The target was the PCI domain of COP9 signalosome complex subunit 9 from Eremothecium gossypii: EVLHAVLDPKAVHFKQFWLSSVDRDESELLEVLCFGNYGDLNAIQSCEEWKDAIESKLRTLTLLGLCEVPSELEYDQAMASCCIPDDVILEQRMVELQAQVHFQLDSVGRRIKVLR

The starting antibody Fv, numbered sequentially along each chain, was: VH: DVQLQESGPSLVKPSQTLSLTCSVTGDLDSIANLSWIRKFPGNRLEYMGYVFYSGSTYYNPSLKSRISITRDTSKNQYYLDLNSVTTEDTATYYCANFRLDYWGQGTLVTVSA VL: DIVLTQSPATLSVTPGNSVSLSCRASQSVNAILHWYQQKSHESPRLLIKYASTRVSGIPSRFRGRGRGTRFRLSINSVETEDFGMYFCQQGFNLPKTFGGGTKLEIK

The predicted pose of the binder on its target:
């Protein structure tokens, strides 16, 4: 259930899973997904077989968190904040967030303009 | 909006247990887990640990077995116990949420004979 | 533990002038580094998250930059309400750690 949402690259809303959670192991995962960032990956001590998928989701959720207010993000800064290794992956993840964030990508200037 | 408030004794004798409460009010959907941080004289901040809503904890290794962080979800209260205190534990103690963007006002605890 | 070293320890400035505060990490924290302001008798207030992203409601005169091990907080045209302590904090590894602080005071 929750792990299906972790695997879905477009799923970013975990609050309802957390509010309805009764499983301790999923509760820790959900608390980090709802309230944490990439740096909190090691706070999750269960779900070892899903670790790569959880890590990938935390990178995306951290990127979404950078976009909370209108701003301009340099690619190098966003990539460092989210531990994303290259421009192509960064741009792909921004496209996956189009339902949540209004933005413009400047691939030449390597900037993300967060509009709203 | 969420409000955090620390409470407890301001004076504790050496070798006793320091016990503090953090009370949470407001939008409880914004607070799932809680951290304790302390600020020593001289402005050094130390992250002490956290407790998840589930009751699972992390403790800074520097505090090892002296620290216990617990919670009572029915009261929206979180607790810090620090055992066997010395004058080195004199500090202002804060509770804060997991992201450390909501902080309580802090409470000064002096450890003195 | 990741050690954060802030410099200078104290910075005296006349309101209207600009300042830059440094934070150096003992190992890379990528950009998972945050800046807090703490005024006398107040709790810390988050200003900048992820090295460069201002929290909602923080004036644009506060700007953060950096990645890896070297970070700066700039305050353009310091105002009287800006005086106080400034701390950096890394969230890349547990335990989360704080810098020793820079005191910004009136000249």

All structures and effects on binding were predicted computationally, not measured.

The first candidate combined heavy-chain D29N/Y53E with light-chain A31D/F92Y. The backbones of D29, Y53 and A31 had hydrogen-bonded to target K15, E31 and A80, respectively, while F92 grazed target Y38, G39 and C83. Predicted affinity fell sharply, and no reliable binding mode emerged. Added acid near target E31 or crowding at A80 may have contributed.

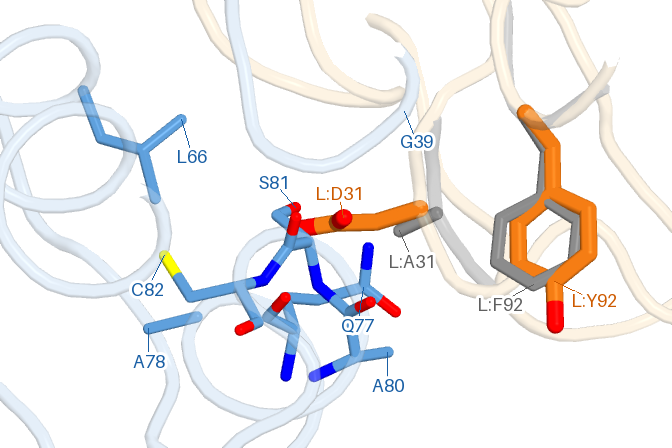
Light-chain A31D/F92Y overlaid on the parent pose near target G39, A80 and S81, with old side chains gray, new ones orange and target residues blue. In every panel, a dashed line is a polar contact in that particular model; the description keeps to bonds found in a majority of the models.

Heavy-chain N33L was paired with light-chain F92Y, replacing an asparagine hydrogen-bonded to target E31 and a peripheral phenylalanine. This sequence was predicted to bind much more tightly and became the parent sequence. L33 bonded to target E31 through its backbone, Y92 remained peripheral, and heavy-chain S54 gained packing against target E28. Leucine may suit the hydrophobic surface around target V32 and F35, although neither substitution was isolated.

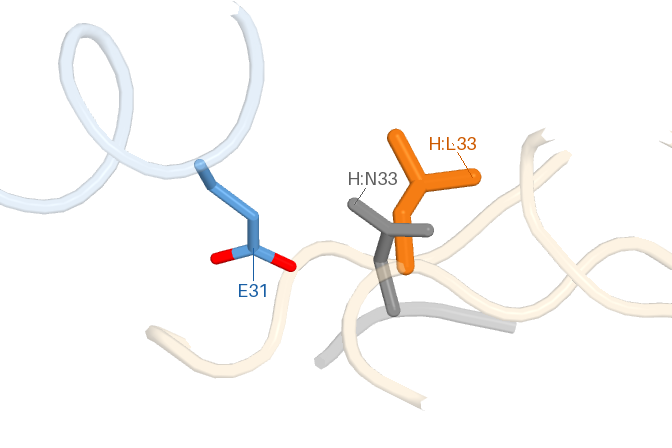
Heavy-chain N33L beside target E31.

Light-chain A31H/G91L replaced an alanine lying against target A80 and S81 and a glycine skimming target N37 and G39. Together, the substitutions appeared strongly to disfavor predicted binding. The complex could not be modelled reliably, perhaps because both put bulk where the chains approached closely.

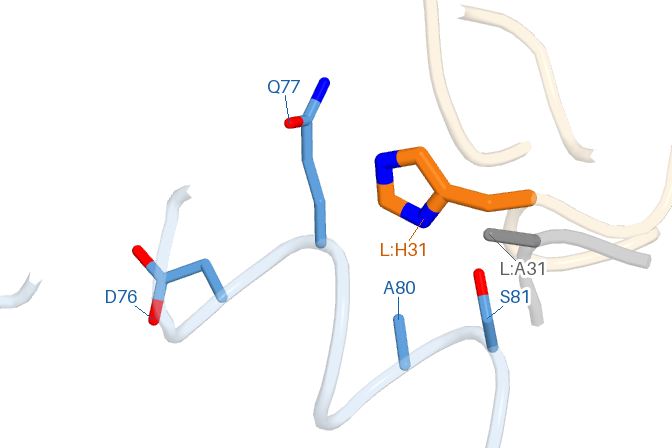
Light-chain A31H near target Q77, A80 and S81.

Heavy-chain I31H/L33I/S56A/F98H altered a marginal contact with target W18, the backbone bond to E31, hydrogen bonds to R24 and E28, and packing on V32, F35, G36 and D40, respectively. The set weakened the modelled interaction. H31 made no stable contact, I33 shifted to target F35, and A56 only packed against E28. H98 hydrogen-bonded to target D40, which probably did not repay the lost hydrogen bonds and hydrophobic packing.

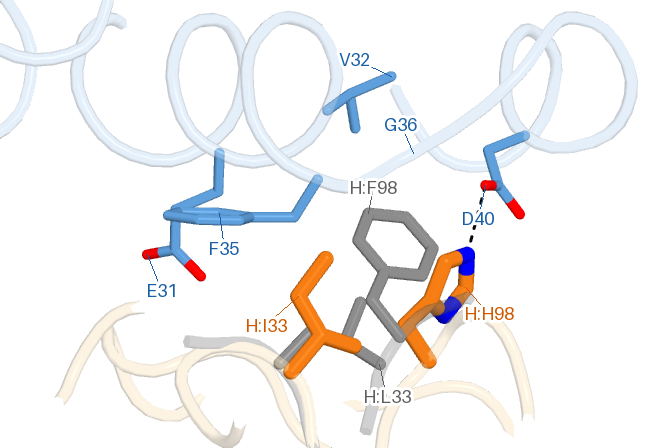
Heavy-chain F98H/L33I with target E31, V32, F35, G36 and D40.

Heavy-chain Y50F was combined with light-chain N30K/K49G/Y92L. Y50 and Y92 had been peripheral, N30 had rested on target A80 and C83, and K49 had bonded to the target G65 backbone and formed a salt bridge with E68. In silico, the candidate looked like a downgrade. F50 packed on target A43, K30 kept C83 and the L92 backbone bonded to N42, but G49 lost contact. Removing the lysine's charge pairing was a plausible cause.

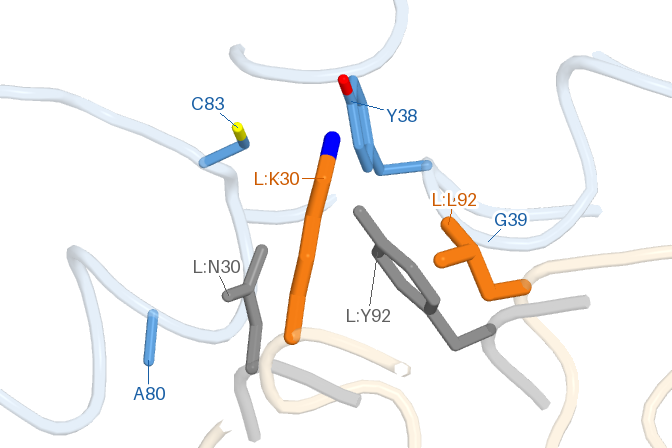
Light-chain N30K/Y92L near target Y38, G39, A80 and C83.

Heavy-chain L33F and light-chain A31G changed residues whose backbones bonded to target E31 and A80; A31 also packed on A80 and S81. Predicted affinity was reduced. F33 packed against target E31 without the hydrogen bond, and heavy-chain S56 lost its bond to target R24. G31 kept its backbone bond but lost the packing. Either the larger ring or the missing methyl could have been responsible.

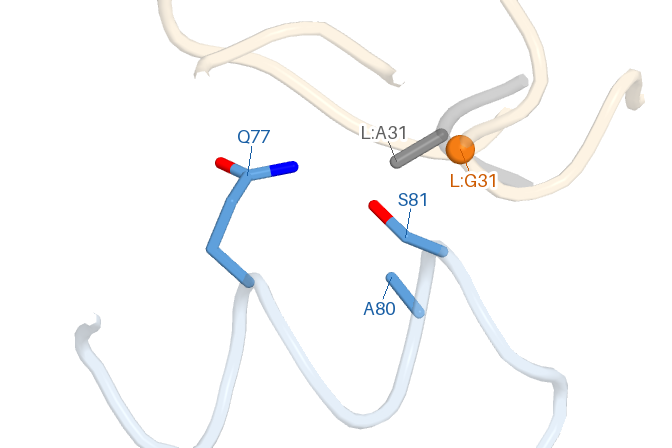
Light-chain A31G beside target Q77, A80 and S81.

Heavy-chain Y58F removed a hydroxyl from a residue with no persistent target contact. The sequence was predicted to bind about as tightly as the parent sequence and was not retained. F58 likewise stayed clear of the target, suggesting that the hydroxyl mattered little.

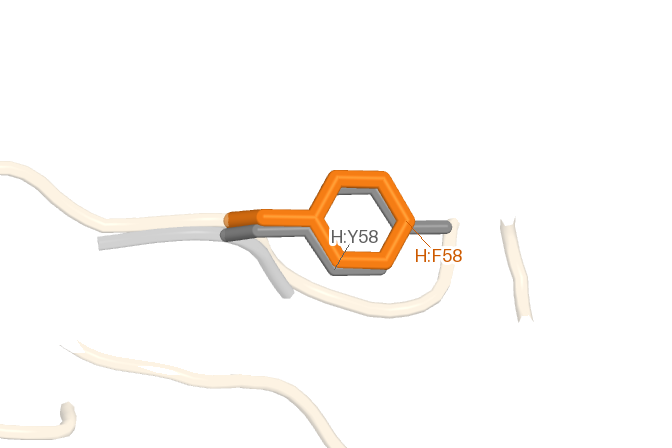
Heavy-chain Y58F, with no target residue close enough to draw.

The next candidate carried heavy-chain L28S/Y53R/S54T/S56R. L28 had lacked stable contacts, the Y53 backbone had bonded to target E31, S54 to E28, and S56 to R24 and E28. Collectively, the substitutions appeared to favor predicted binding, and this became the parent sequence. S28 stayed unengaged, R53 added packing on target W18, and T54 bonded to and packed against R24 and E28. R56 formed a salt bridge with target E28 and hydrogen bonds to Q45 and the A43 backbone. Longer, positive side chains plausibly suited this acidic helix, outweighing lost light-chain contacts with target Y38, C83 and the A80 backbone.

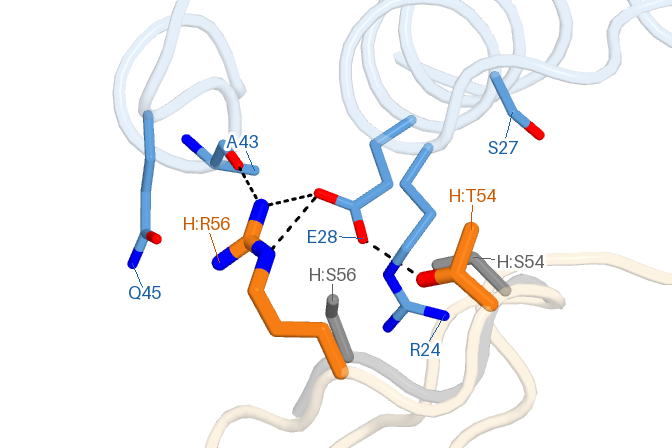
Heavy-chain S54T/S56R with target R24, E28, A43 and Q45.

Heavy-chain S30N/R56N/F98Y was combined with light-chain A31K. S30 had brushed target K15 and F35, R56 had engaged E28, A43 and Q45, F98 had covered G36 and D40, and A31 had lain against A80 and S81. The set greatly weakened the predicted interaction, leaving no dependable pose. Losing the arginine's charge and again enlarging light-chain position 31 were both possible causes.

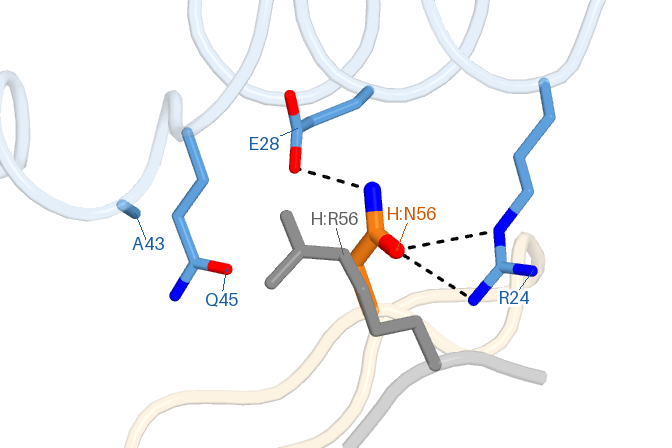
Heavy-chain R56N near target R24, E28, A43 and Q45.

Heavy-chain A32Y enlarged an alanine nestled against target W18, E31 and F35. Computationally, it looked like a major downgrade. Y32 touched the same residues, and heavy-chain R53 gained a bond to the target W18 backbone, so the contacts did not explain the loss. The site may have had room only for a small side chain.

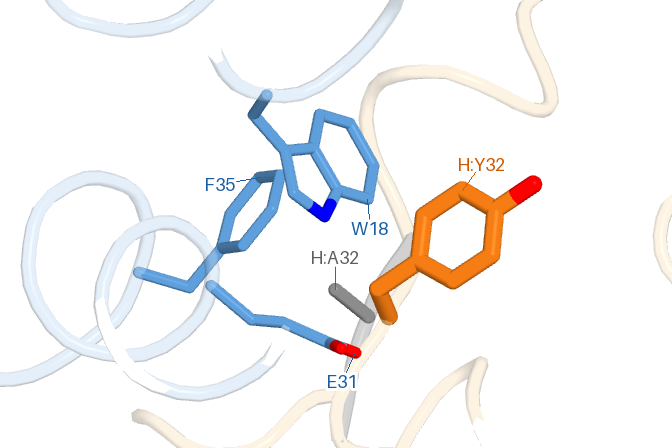
Heavy-chain A32Y against target W18, E31 and F35.

Heavy-chain Y50F/R56V and light-chain I32P/A51G replaced the arginine paired with target E28 and residues that only skimmed the target: Y50 at A43, I32 around Y38, and A51 at Q77. Expected affinity dropped steeply, and the binder could not be placed with confidence. Valine could not supply the salt bridge, and proline and glycine may have disturbed the light-chain loops.

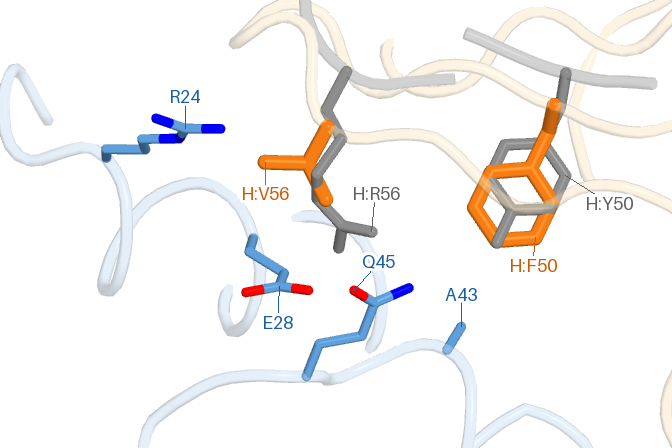
Heavy-chain R56V/Y50F near target R24, E28, A43 and Q45.

Light-chain S52D replaced a serine in slight contact with target Q77. The sequence was predicted to bind more loosely. D52 packed against that glutamine without a hydrogen bond, so partly burying an unpaired charge may have been the cost.

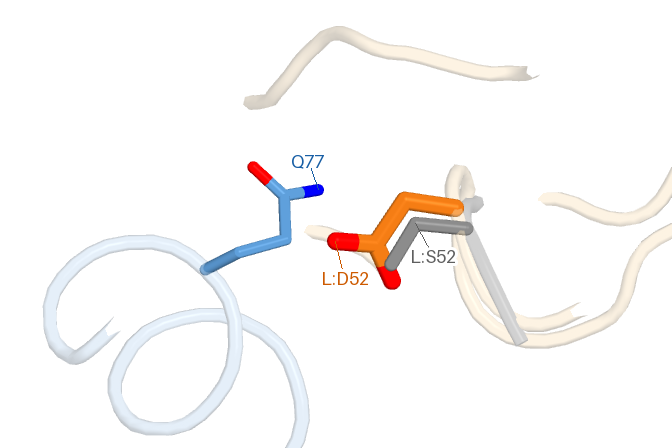
Light-chain S52D beside target Q77.

Light-chain A31G was then tested alone, removing the methyl from an alanine packed against target A80 and S81. On its own, it appeared to favor predicted binding and entered the parent sequence. The G31 backbone bonded to target Y38 and restored the bond to A80, while light-chain I32 gained packing on target N37 and Y38. Glycine probably let the loop settle closer. Its earlier setback may have reflected heavy-chain L33F or the different background.

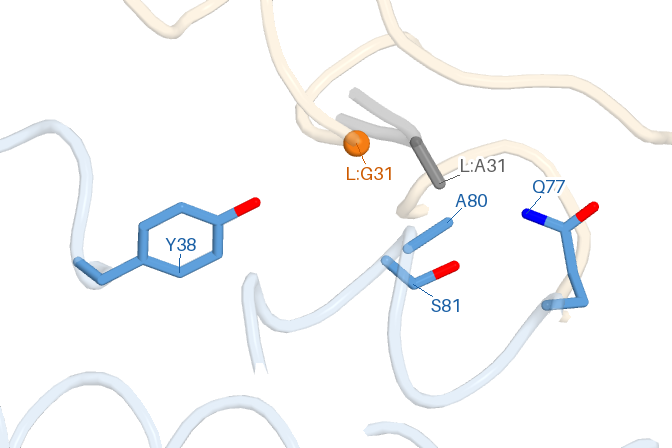
Light-chain A31G with target Y38, Q77, A80 and S81.

Heavy-chain I31T/R56P/F98G was joined with light-chain Y50N. I31 had grazed target W18, R56 had paired with E28, and F98 had covered G36 and D40. Y50 had bonded to target N37 and S81 and packed on T62 and L66. The combination severely weakened the computed interaction, and no credible pose remained. Removing both aromatic rings and the salt bridge probably undermined both chains' hold.

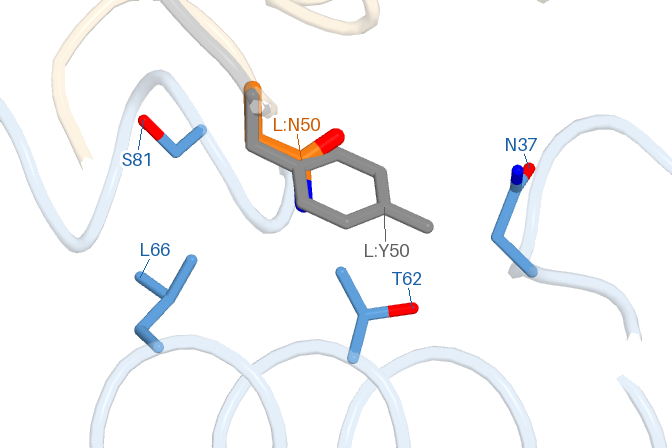
Light-chain Y50N overlaid on the parent pose near target N37, T62, L66 and S81.

Heavy-chain D29V and light-chain K49P replaced an aspartate resting on target L19 and the lysine bonded to G65 and E68. In silico, the pair looked like a downgrade. V29 packed on target K15 and L19, but P49 made no lasting contact. As with glycine there, losing the lysine's polar contacts was a likely reason.

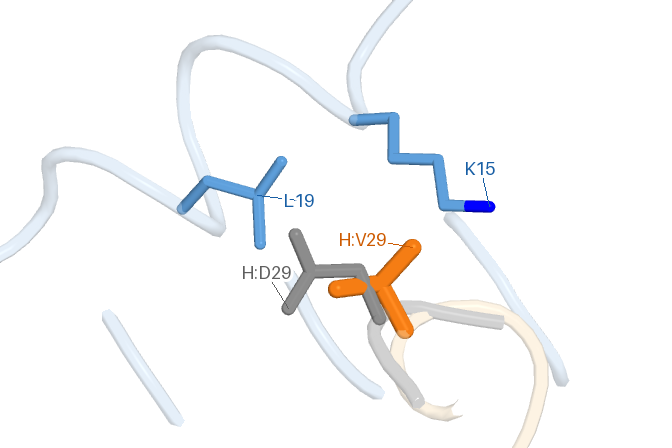
Heavy-chain D29V near target K15 and L19.

Heavy-chain Y50L and light-chain I32P changed a tyrosine at the edge of target A43 and an isoleucine packed on N37 and Y38. Predicted affinity was greatly reduced. L50 disengaged and P32 kept only target Y38. Contacts appeared elsewhere, but heavy-chain L33 lost target V32 and heavy-chain R56 lost its bond to A43. Proline may have distorted its loop, or leucine may have supported the heavy-chain loops less well.

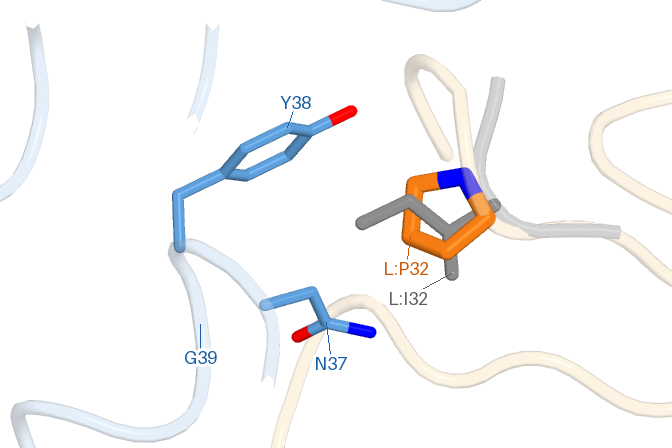
Light-chain I32P beside target N37, Y38 and G39.

The best design carried heavy-chain L28S/N33L/Y53R/S54T/S56R and light-chain A31G/F92Y. It had a confidently modelled interface and was predicted to bind much more tightly than the starting Fv: VH: DVQLQESGPSLVKPSQTLSLTCSVTGDSDSIALLSWIRKFPGNRLEYMGYVFRTGRTYYNPSLKSRISITRDTSKNQYYLDLNSVTTEDTATYYCANFRLDYWGQGTLVTVSA VL: DIVLTQSPATLSVTPGNSVSLSCRASQSVNGILHWYQQKSHESPRLLIKYASTRVSGIPSRFRGRGRGTRFRLSINSVETEDFGMYFCQQGYNLPKTFGGGTKLEIK

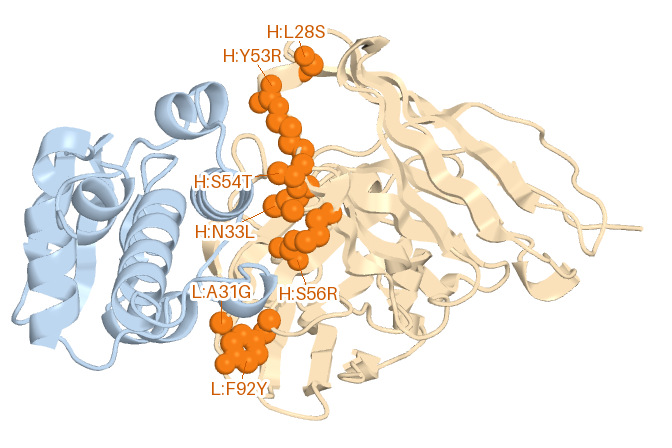
The final complex, with the target pale blue, the binder pale orange and side chains differing from the start as orange spheres.

On the heavy chain, the predictions favored a small residue at 32 against target W18 and F35, and leucine at 33 and an aromatic at 52 over target E31 and V32. Around the target's acidic helix they favored R53, T54 and R56, the last pairing with E28, although these arrived together. Heavy-chain F98 on target G36 and D40, and heavy-chain R99 on the target C34 and F35 backbone, were retained.

On the light chain, the predictions favored glycine at 31 for backbone bonds to target Y38 and A80, isoleucine at 32 against N37 and Y38, lysine at 49 for E68, and tyrosine at 50 across N37, T62 and L66. Single substitutions argued against bulk at heavy-chain 32 and aspartate at light-chain 52. Less directly, combined substitutions argued against larger residues at light-chain 31, proline at light-chain 32, and removing the positive charge at light-chain 49 or heavy-chain 56.